# A nanobody interface with a glutathione-dependent peroxiredoxin

The starting design was a 117-residue nanobody that sat across several loops and a short strand of its target, a glutathione-dependent peroxiredoxin from Myxococcota. All structures and binding effects described here were computed, not measured.

Target sequence: MIEVGQKIPSVTIKQATAEGGADVNPAELFAGKKVIMFSLPGAFTPTCSQKHLPGYVAELSNLKAKGVDIVACLSVNDAWVMKSWAEQHDALGKIVMLADGNGDFTKALGIEVDLAKAQMGLRARRGVIVFENGVAKSVDMEEPGKFEVSSAEACSRKLG

Starting nanobody: QVQLQESGGGLVQPGGSLRLSCAASGSISDYPGDGWYRQAPGKQREPVAISILGEFTSYAEPVKGRFTISRDNAQNKVYLQMNSLKPEDTAVYYCWLQGLRSGSESWGQGTQVTVSS

This is the structural model for those sequences.
């Protein structure tokens, strides 16, 4: 798992856009920037749709006022799923929707979890990583069954 | 890997209840999967209740509405509440934890549950 002080891995994935998917390398996108990247097990799943993504959409202005350049959502989903989900929550064009459909970036971060028993395959753990100029400044992963450290509210409080 | 020890099994009458407990030798915070399996005499071990990330929970059809899985990360325990027990629930029950890496898992030694008049 990525640790505080380590560089974000360089992996090309998709960003969900109005036109579907576009190639993006988060290491390049996040260079020189303060970034909150939250991860979750999947678009359209209960906690992700009811709490995690909507929380960051609601807090976006406050987080940007505190010096955050980018708020990004990472999920092991294709860009079409991520686009549709983002549109449903008014997140498209506001939250950078990282569609890691093959899980390559998730695995490079070391935040993967095997959800085969839920028929979901390999997914990302629920959590949040703060990057400054591509260097991890905090790494917070949720314990199973909790939603406490990765919420937009928790992240906003840590920023003061 | 943590070591797992089940308790709370025993003999119970049809319609009764039992609560199985699974004590882990260390922290379960790095075990995203928790579950219970059972093996009846002459049968294969089968899943009873599976919970992944505490968010994605499934139950075998014969136990839906009667059994409830839960976990306590602070005490490093997993539980199975078994209500309205039937003779067909008679089996050895095994605690199961899934680690972060694919194929990483831990099993308990099993506890006997017998439902009989």
């Amino acid at each position: 798992m990525i640790e505080v002080g380590q560089k974000i891995p360089s992996v090309t994935i998709k960003q969900a856009t109005a036109e579907g998917g576009a190639d993006v390398n988060p290491a390049e996108l996040f260079a020189g920037k303060k970034v909150i990247m939250f991860s979750l097990p999947g678009a359209f799943t209960p906690t992700c749709s009811q709490k995690h993504l909507p929380g960051y959409v609601a807090e976006l202005s406050n987080l940007k006022a505190k010096g955050v350049d980018i708020v990004a959502c990472l999920s092991v989903n294709d860009a079409w799923v991520m686009k549709s989900w983002a549109e449903q929550h008014d997140a498209l064009g506001k939250i950078v929707m990282l569609a890691d459909g093959n899980g390559d970036f998730t695995k490079a971060l070391g935040i993967e979890v095997d959800l085969a028993k839920a028929q979901m395959g390999l997914r990302a753990r629920r959590g949040v990583i703060v990057f400054e100029n591509g260097v991890a400044k905090s790494v917070d992963m949720e314990e199973p069954g909790k939603f406490e450290v990765s919420s937009a509210e928790a992240c906003s409080r840590k920023l003061g | 890997q943590v070591q797992l020890q089940e308790s709370g099994g025993g003999l119970v009458q049809p319609g009764g209840s039992l609560r199985l407990s699974c004590a882990a030798s260390g922290s379960i915070s790095d075990y995203p999967g928790d579950g219970w399996y059972r093996q009846a005499p002459g049968k294969q071990r089968e899943p009873v209740a599976i919970s992944i990330l505490g968010e994605f929970t499934s139950y075998a059809e014969p136990v839906k509405g009667r059994f409830t899985i839960s976990r306590d990360n602070a005490q490093n325990k997993v539980y199975l509440q078994m209500n309205s027990l039937k003779p067909e629930d008679t089996a050895v029950y095994y605690c199961w934890l899934q680690g972060l890496r694919s194929g990483s898992e831990s099993w308990g030694q099993g506890t006997q549950v017998t439902v009989s008049s």

Residues are numbered sequentially along each chain, not by an antibody scheme.

The binder's CDR2 loop supplied a hydrophobic core, with Ile52, Leu53 and Phe56 gathered around target Leu115. Beside them, binder Glu55 formed a salt bridge with target Arg126. CDR1 met target Val113 and Glu143, CDR3 reached target Asp114 and Arg125, and the framework contacted target Lys117, Glu143 and Pro144. Each new design was made from, and compared with, the parent sequence, meaning the best design up to that point.

## The CDR2 core and its flanking loops

The design p.Ser29Tyr + p.Ser102His was a poorer predicted binder than the parent sequence. Binder Tyr29 still lay against target Glu143 and added a hydrogen bond to the backbone of target Met141, while binder His102 kept the bond to target Asp114. These contacts did not explain the decline.

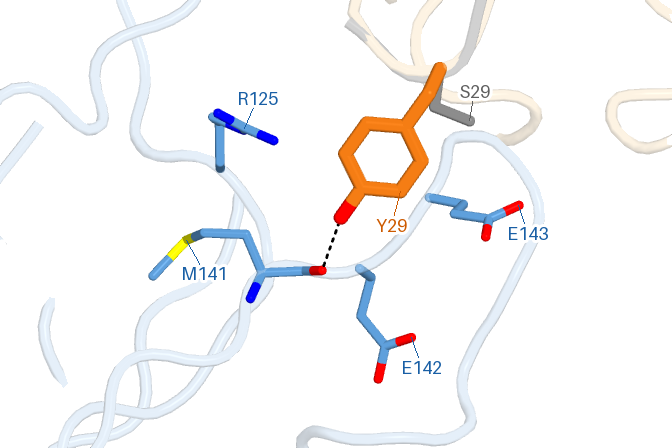
Substitution p.Ser29Tyr, with the old side chain gray, the new one orange, and target Arg125, Met141, Glu142 and Glu143 blue. These views use one predicted model apiece and draw its polar contacts as dashes; some don't hold up in repeat predictions, and the text doesn't count them.

With p.Leu53Gln + p.Leu100Thr, the modelled interaction got weaker. Binder Gln53 kept the backbone hydrogen bond to target Gly145 and contact with Val113, but lost target Pro41 and Leu115. Binder Thr100 only grazed target Arg125, and binder Gln98 and Ser102 lost their hydrogen bonds to target Asp114. The polar replacements probably covered these surfaces less well than leucine.

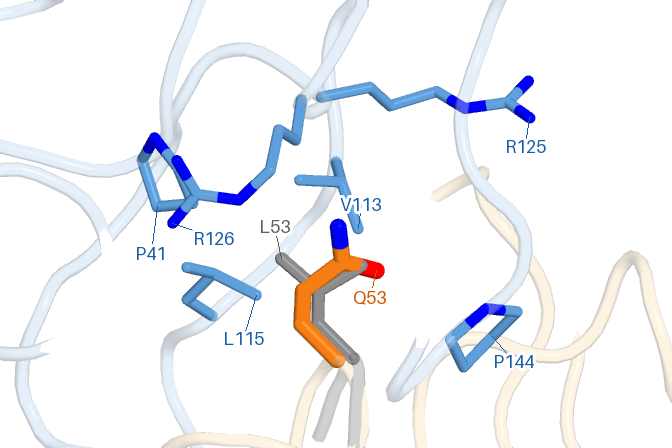
Substitution p.Leu53Gln among target Pro41, Val113 and Leu115.

The pair p.Ser29Leu + p.Glu55Asn was expected to give a much weaker binder. The nanobody could not be placed reliably, so its new contacts were unknown. Neutral asparagine could not have kept the salt bridge to target Arg126, a plausible cause, although leucine may also have suited target Glu143 poorly.

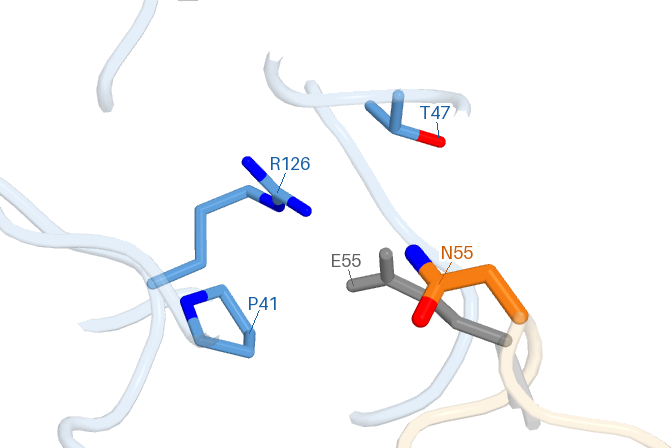
Substitution p.Glu55Asn near target Pro41, Thr47 and Arg126.

Combining p.Ile50Asp + p.Gln98Tyr produced a far poorer predicted binder, with no dependable binding geometry. In the parent sequence, Ile50 had skimmed target Lys117 and Gln98 had hydrogen-bonded to the backbone of target Asp114. Either a partly buried charge or a bulky ring might have been disruptive.

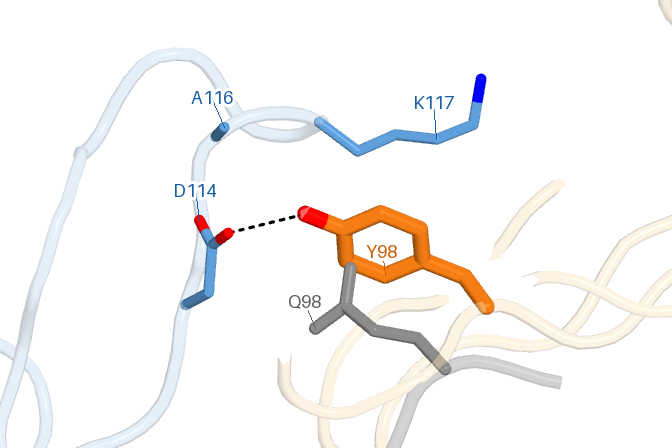
Substitution p.Gln98Tyr beside target Asp114, Ala116 and Lys117.

For p.Glu55Gly + p.Phe56Trp, the modelled interaction became much weaker and its arrangement uncertain. Glycine removed the partner of target Arg126. Tryptophan may have been too large for the space that binder Phe56 had filled among target Pro41, Thr45, Leu115, Ala118 and Met120. The two effects could not be separated.

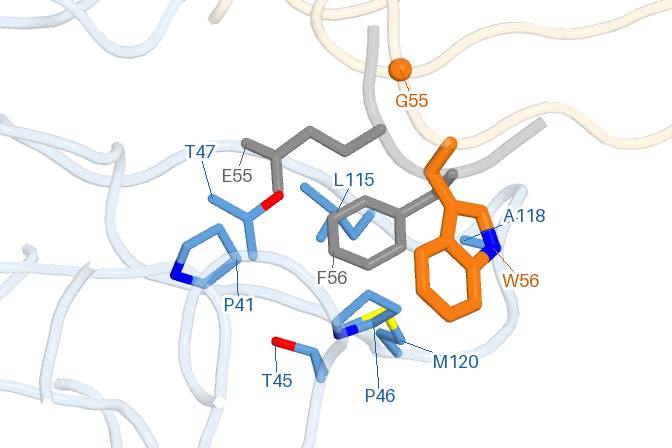
Substitutions p.Glu55Gly + p.Phe56Trp laid onto the earlier design's pose, with target Pro41, Thr45, Leu115 and Met120.

The design p.Gly54Thr + p.Gly103Arg was expected to be a far weaker binder and yielded no trustworthy complex. Binder Gly54 had only brushed target Pro144 and Gly145, as binder Gly103 had brushed target Asp114. Glycine permits tight turns and close approaches, so either position may have mattered more for shape than for contact.

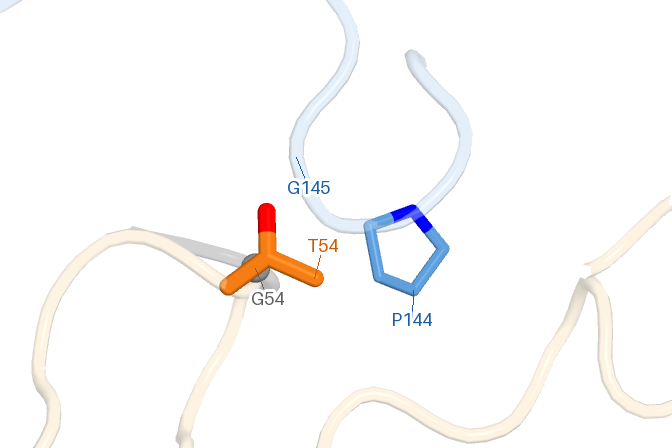
Substitution p.Gly54Thr next to target Pro144 and Gly145.

## The surface around target Leu115

The design p.Pro32Tyr + p.Ile52Leu was a better predicted binder and became the parent sequence. Binder Pro32 had met only target Val113, whereas Tyr32 lay along target Val113, Asp114 and Leu115 and hydrogen-bonded to the Asp114 backbone. Binder Leu52 kept target Leu115 and Lys117 and added Ala118, while binder Leu100 gained target Val113. Broader coverage apparently outweighed the loss of the hydrogen bonds from binder Gln98 and Ser102, though neither substitution could be credited alone.

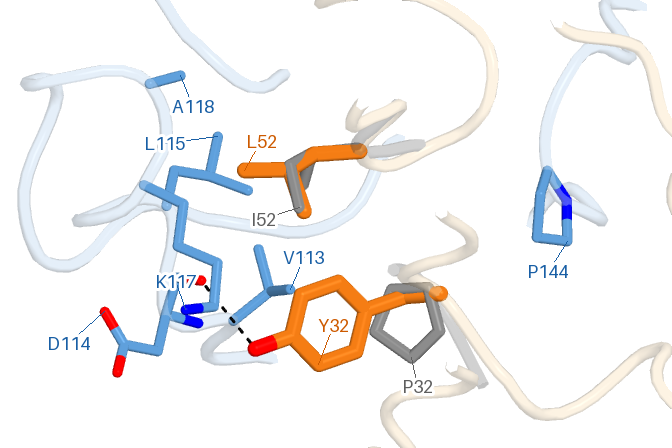
Substitutions p.Pro32Tyr + p.Ile52Leu with target Val113, Asp114, Leu115, Lys117 and Ala118.

## The target's Pro144 loop and Arg126

With p.Gly54Phe + p.Leu100Thr, the modelled interaction got much weaker. Binder Phe54 pressed against target Pro144 and Gly145, but neighbouring binder Leu53 lost its backbone bond to Gly145 and its contact with target Val113. Binder Thr100 gave up target Val113 and Arg125, and binder Asp30 came near the like-charged target Glu143. The added ring may have displaced better contacts than it made.

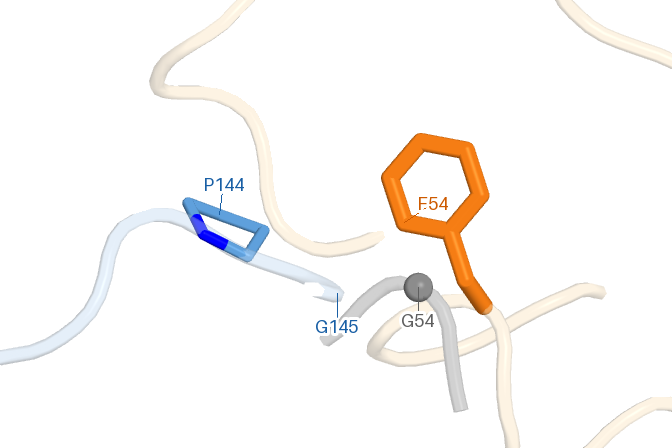
Substitution p.Gly54Phe beside target Pro144 and Gly145.

The pair p.Tyr31Phe + p.Glu55Asn gave a much poorer predicted binder whose position remained unresolved. Binder Tyr31 had made only marginal contact with target Pro144, so removal of the charge facing target Arg126 seemed the likelier cause, although the tyrosine hydroxyl could have supported CDR1.

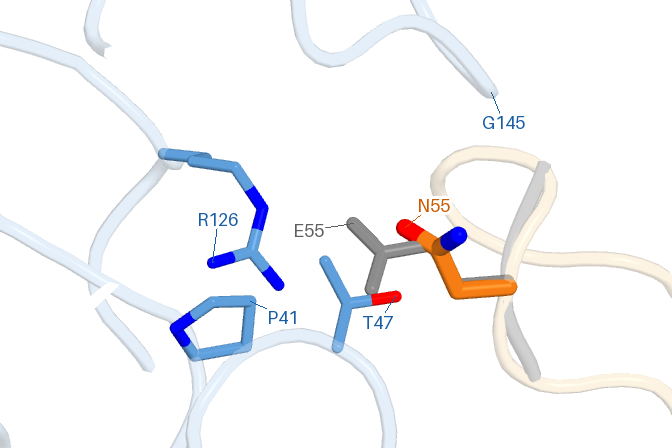
Substitution p.Glu55Asn with target Pro41, Thr47, Arg126 and Gly145.

A nanobody carrying p.Ser29Gly + p.Phe56Leu was expected to be a far weaker binder and had no reliable placement. Leucine probably could not span target Pro41, Thr45, Leu115 and Met120 as the flat phenyl ring had. Glycine also removed the side chain facing target Glu143 and may have loosened CDR1.

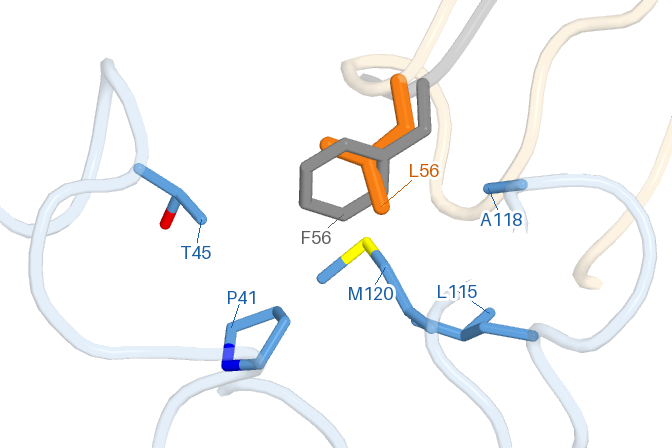
Substitution p.Phe56Leu among target Pro41, Thr45, Leu115, Ala118 and Met120.

After p.Ser29Tyr + p.Glu55His, the modelled interaction was much weaker. Binder Tyr29 again bonded to the backbone of target Met141, while binder His55 rested against target Gly145 and made no salt bridge to target Arg126. The extra hydrogen bond seemed no substitute for the ion pair.

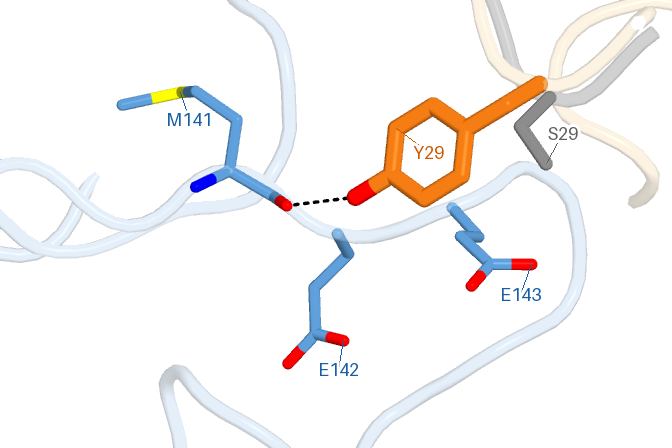
Substitution p.Ser29Tyr near target Met141, Glu142 and Glu143.

## The target strand and Arg125

The design p.Glu55Asn + p.Leu100Gln was a far poorer predicted binder. The nanobody shifted, and its Gln100 formed hydrogen bonds with target Arg125 and the backbones of target Gly110, Glu112 and Asp114. However, binder Asn55 found no lasting partner, binder Tyr32 lost target Asp114, and binder Asp30 approached the acidic target Glu143. Polar groups must shed water to pair, which may be why the new bonds did not repay these losses.

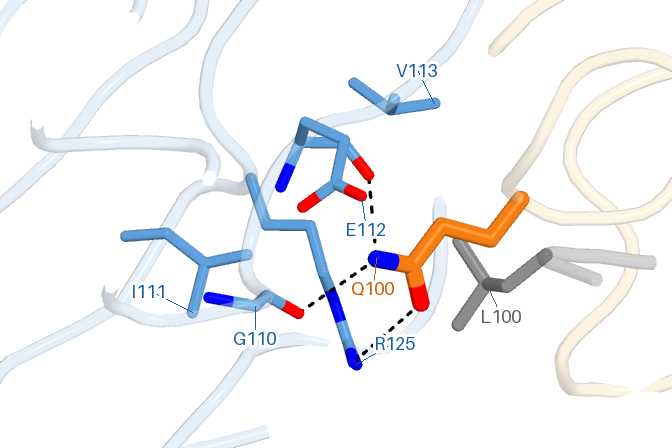
Substitution p.Leu100Gln beside target Gly110, Glu112, Val113 and Arg125.

With p.Ser58Thr + p.Leu100Phe, the modelled interaction got stronger, and this design became the parent sequence. Binder Phe100 covered target Val113 and Arg125, as leucine had. An aromatic face can lie against both valine's methyl groups and arginine's flat, charged end, so it may have fitted better. Binder Thr58 came just within reach of target Lys117, unlike serine, and could also have contributed.

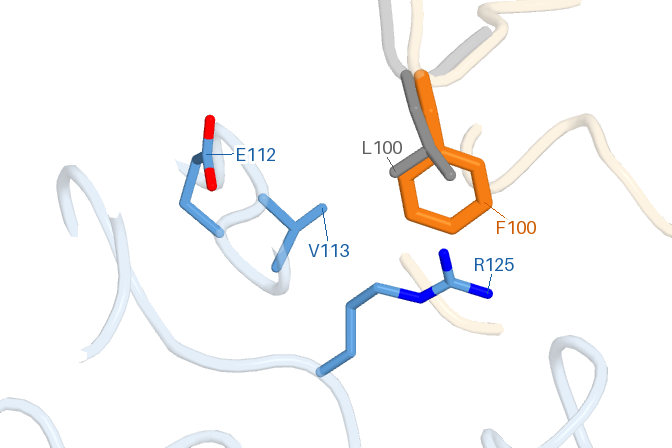
Substitution p.Leu100Phe with target Glu112, Val113 and Arg125.

The combination p.Tyr32Ile + p.Leu52Arg was expected to make a much weaker binder, and no convincing complex emerged. Isoleucine lacked the ring and hydroxyl of the tyrosine that had lain along the target strand. Arginine brought a positive charge to a position facing target Leu115 and Lys117, where burial and repulsion were both plausible penalties.

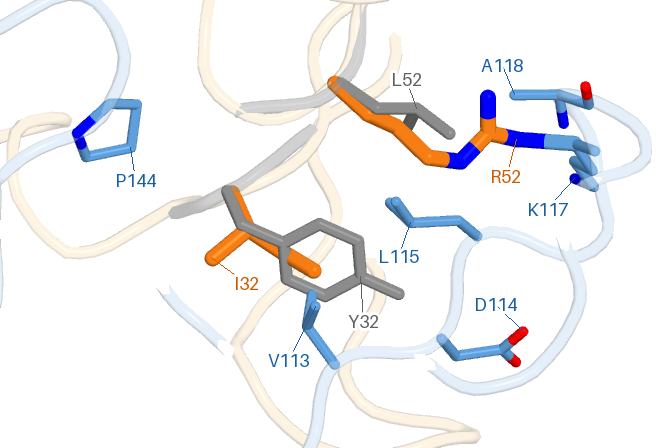
Substitutions p.Tyr32Ile + p.Leu52Arg near target Val113, Asp114, Leu115 and Lys117.

## The interface rim and the salt bridge

For p.Gly99Ser + p.Ser104Arg, predicted binding was essentially unchanged, and the parent sequence was retained. Neither binder position engaged the target consistently before or after, which probably explained the tolerance. Binder Phe100 gained contact with target Pro144 without evident benefit.

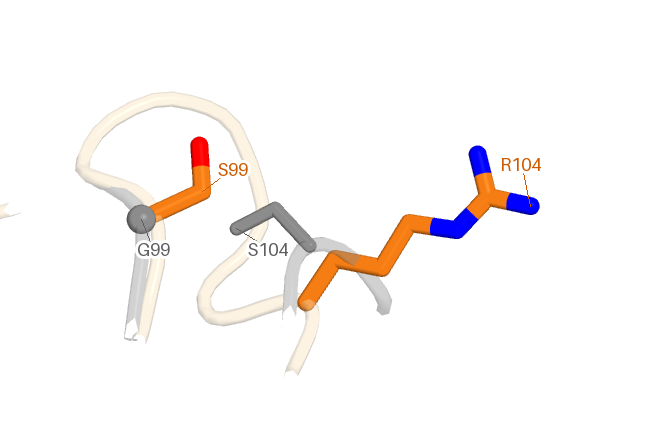
Substitutions p.Gly99Ser + p.Ser104Arg, with no target residue close enough to be drawn.

The design p.Asp34Glu + p.Glu55Asp was a poorer predicted binder. Like glutamate in the parent sequence, binder Asp55 hydrogen-bonded to target Thr47 and paired with target Arg126. Elsewhere, binder Ser29 lost a hydrogen bond to target Glu143, and binder Arg71 and Asn73 lost their contacts with target Pro144. The shorter acid may have tugged the nanobody away from that loop, though binder residue 34, which had no steady target contact in either form, could have acted indirectly.

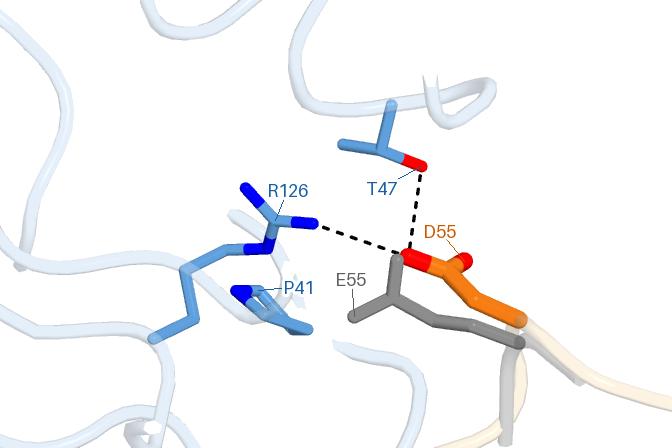
Substitution p.Glu55Asp beside target Pro41, Thr47 and Arg126.

## The whole interface

The best design carried p.Pro32Tyr + p.Ile52Leu + p.Ser58Thr + p.Leu100Phe. It was expected to be a much stronger binder than the starting nanobody, and its interface was predicted with confidence.

Final nanobody: QVQLQESGGGLVQPGGSLRLSCAASGSISDYYGDGWYRQAPGKQREPVAISLLGEFTTYAEPVKGRFTISRDNAQNKVYLQMNSLKPEDTAVYYCWLQGFRSGSESWGQGTQVTVSS

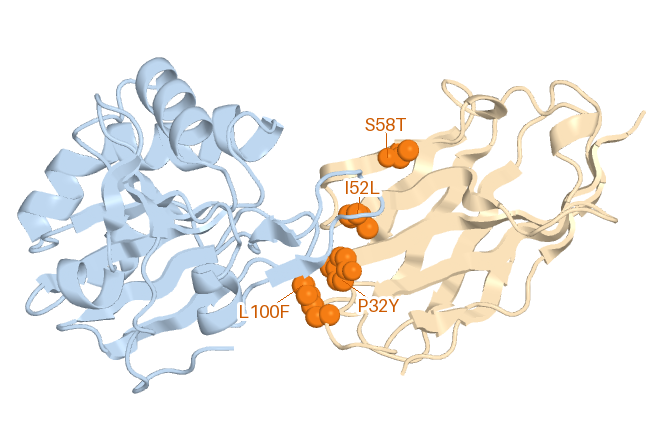
The final complex, with the target pale blue, the binder pale orange, and side chains that differ from the start as orange spheres.

The predictions favored hydrophobic coverage of target Leu115 and its surroundings by binder Leu52, Leu53 and Phe56. They also favored aromatic residues along the target strand: binder Tyr32, bonded to the backbone of target Asp114, and binder Phe100 over target Val113 and Arg125. Glutamate was preferred at binder position 55, opposite target Arg126. Every design lacking an acid there suffered a large predicted loss, and the one with aspartate a smaller loss. Binder Ser29, Arg71 and Asn73 held the target's Pro144 loop, while binder Tyr37, Ile50 and Trp96 surrounded target Lys117.

Designs fared worse in the predictions when they enlarged binder Gly54, replaced Ser29, resized Phe56, or put polar or charged side chains at binder positions 50, 52, 53 or 100. Because substitutions came in pairs, these individual preferences remained inferences. Overall, the predictions favored broader nonpolar contact around an intact salt bridge over extra hydrogen bonds gained at its expense.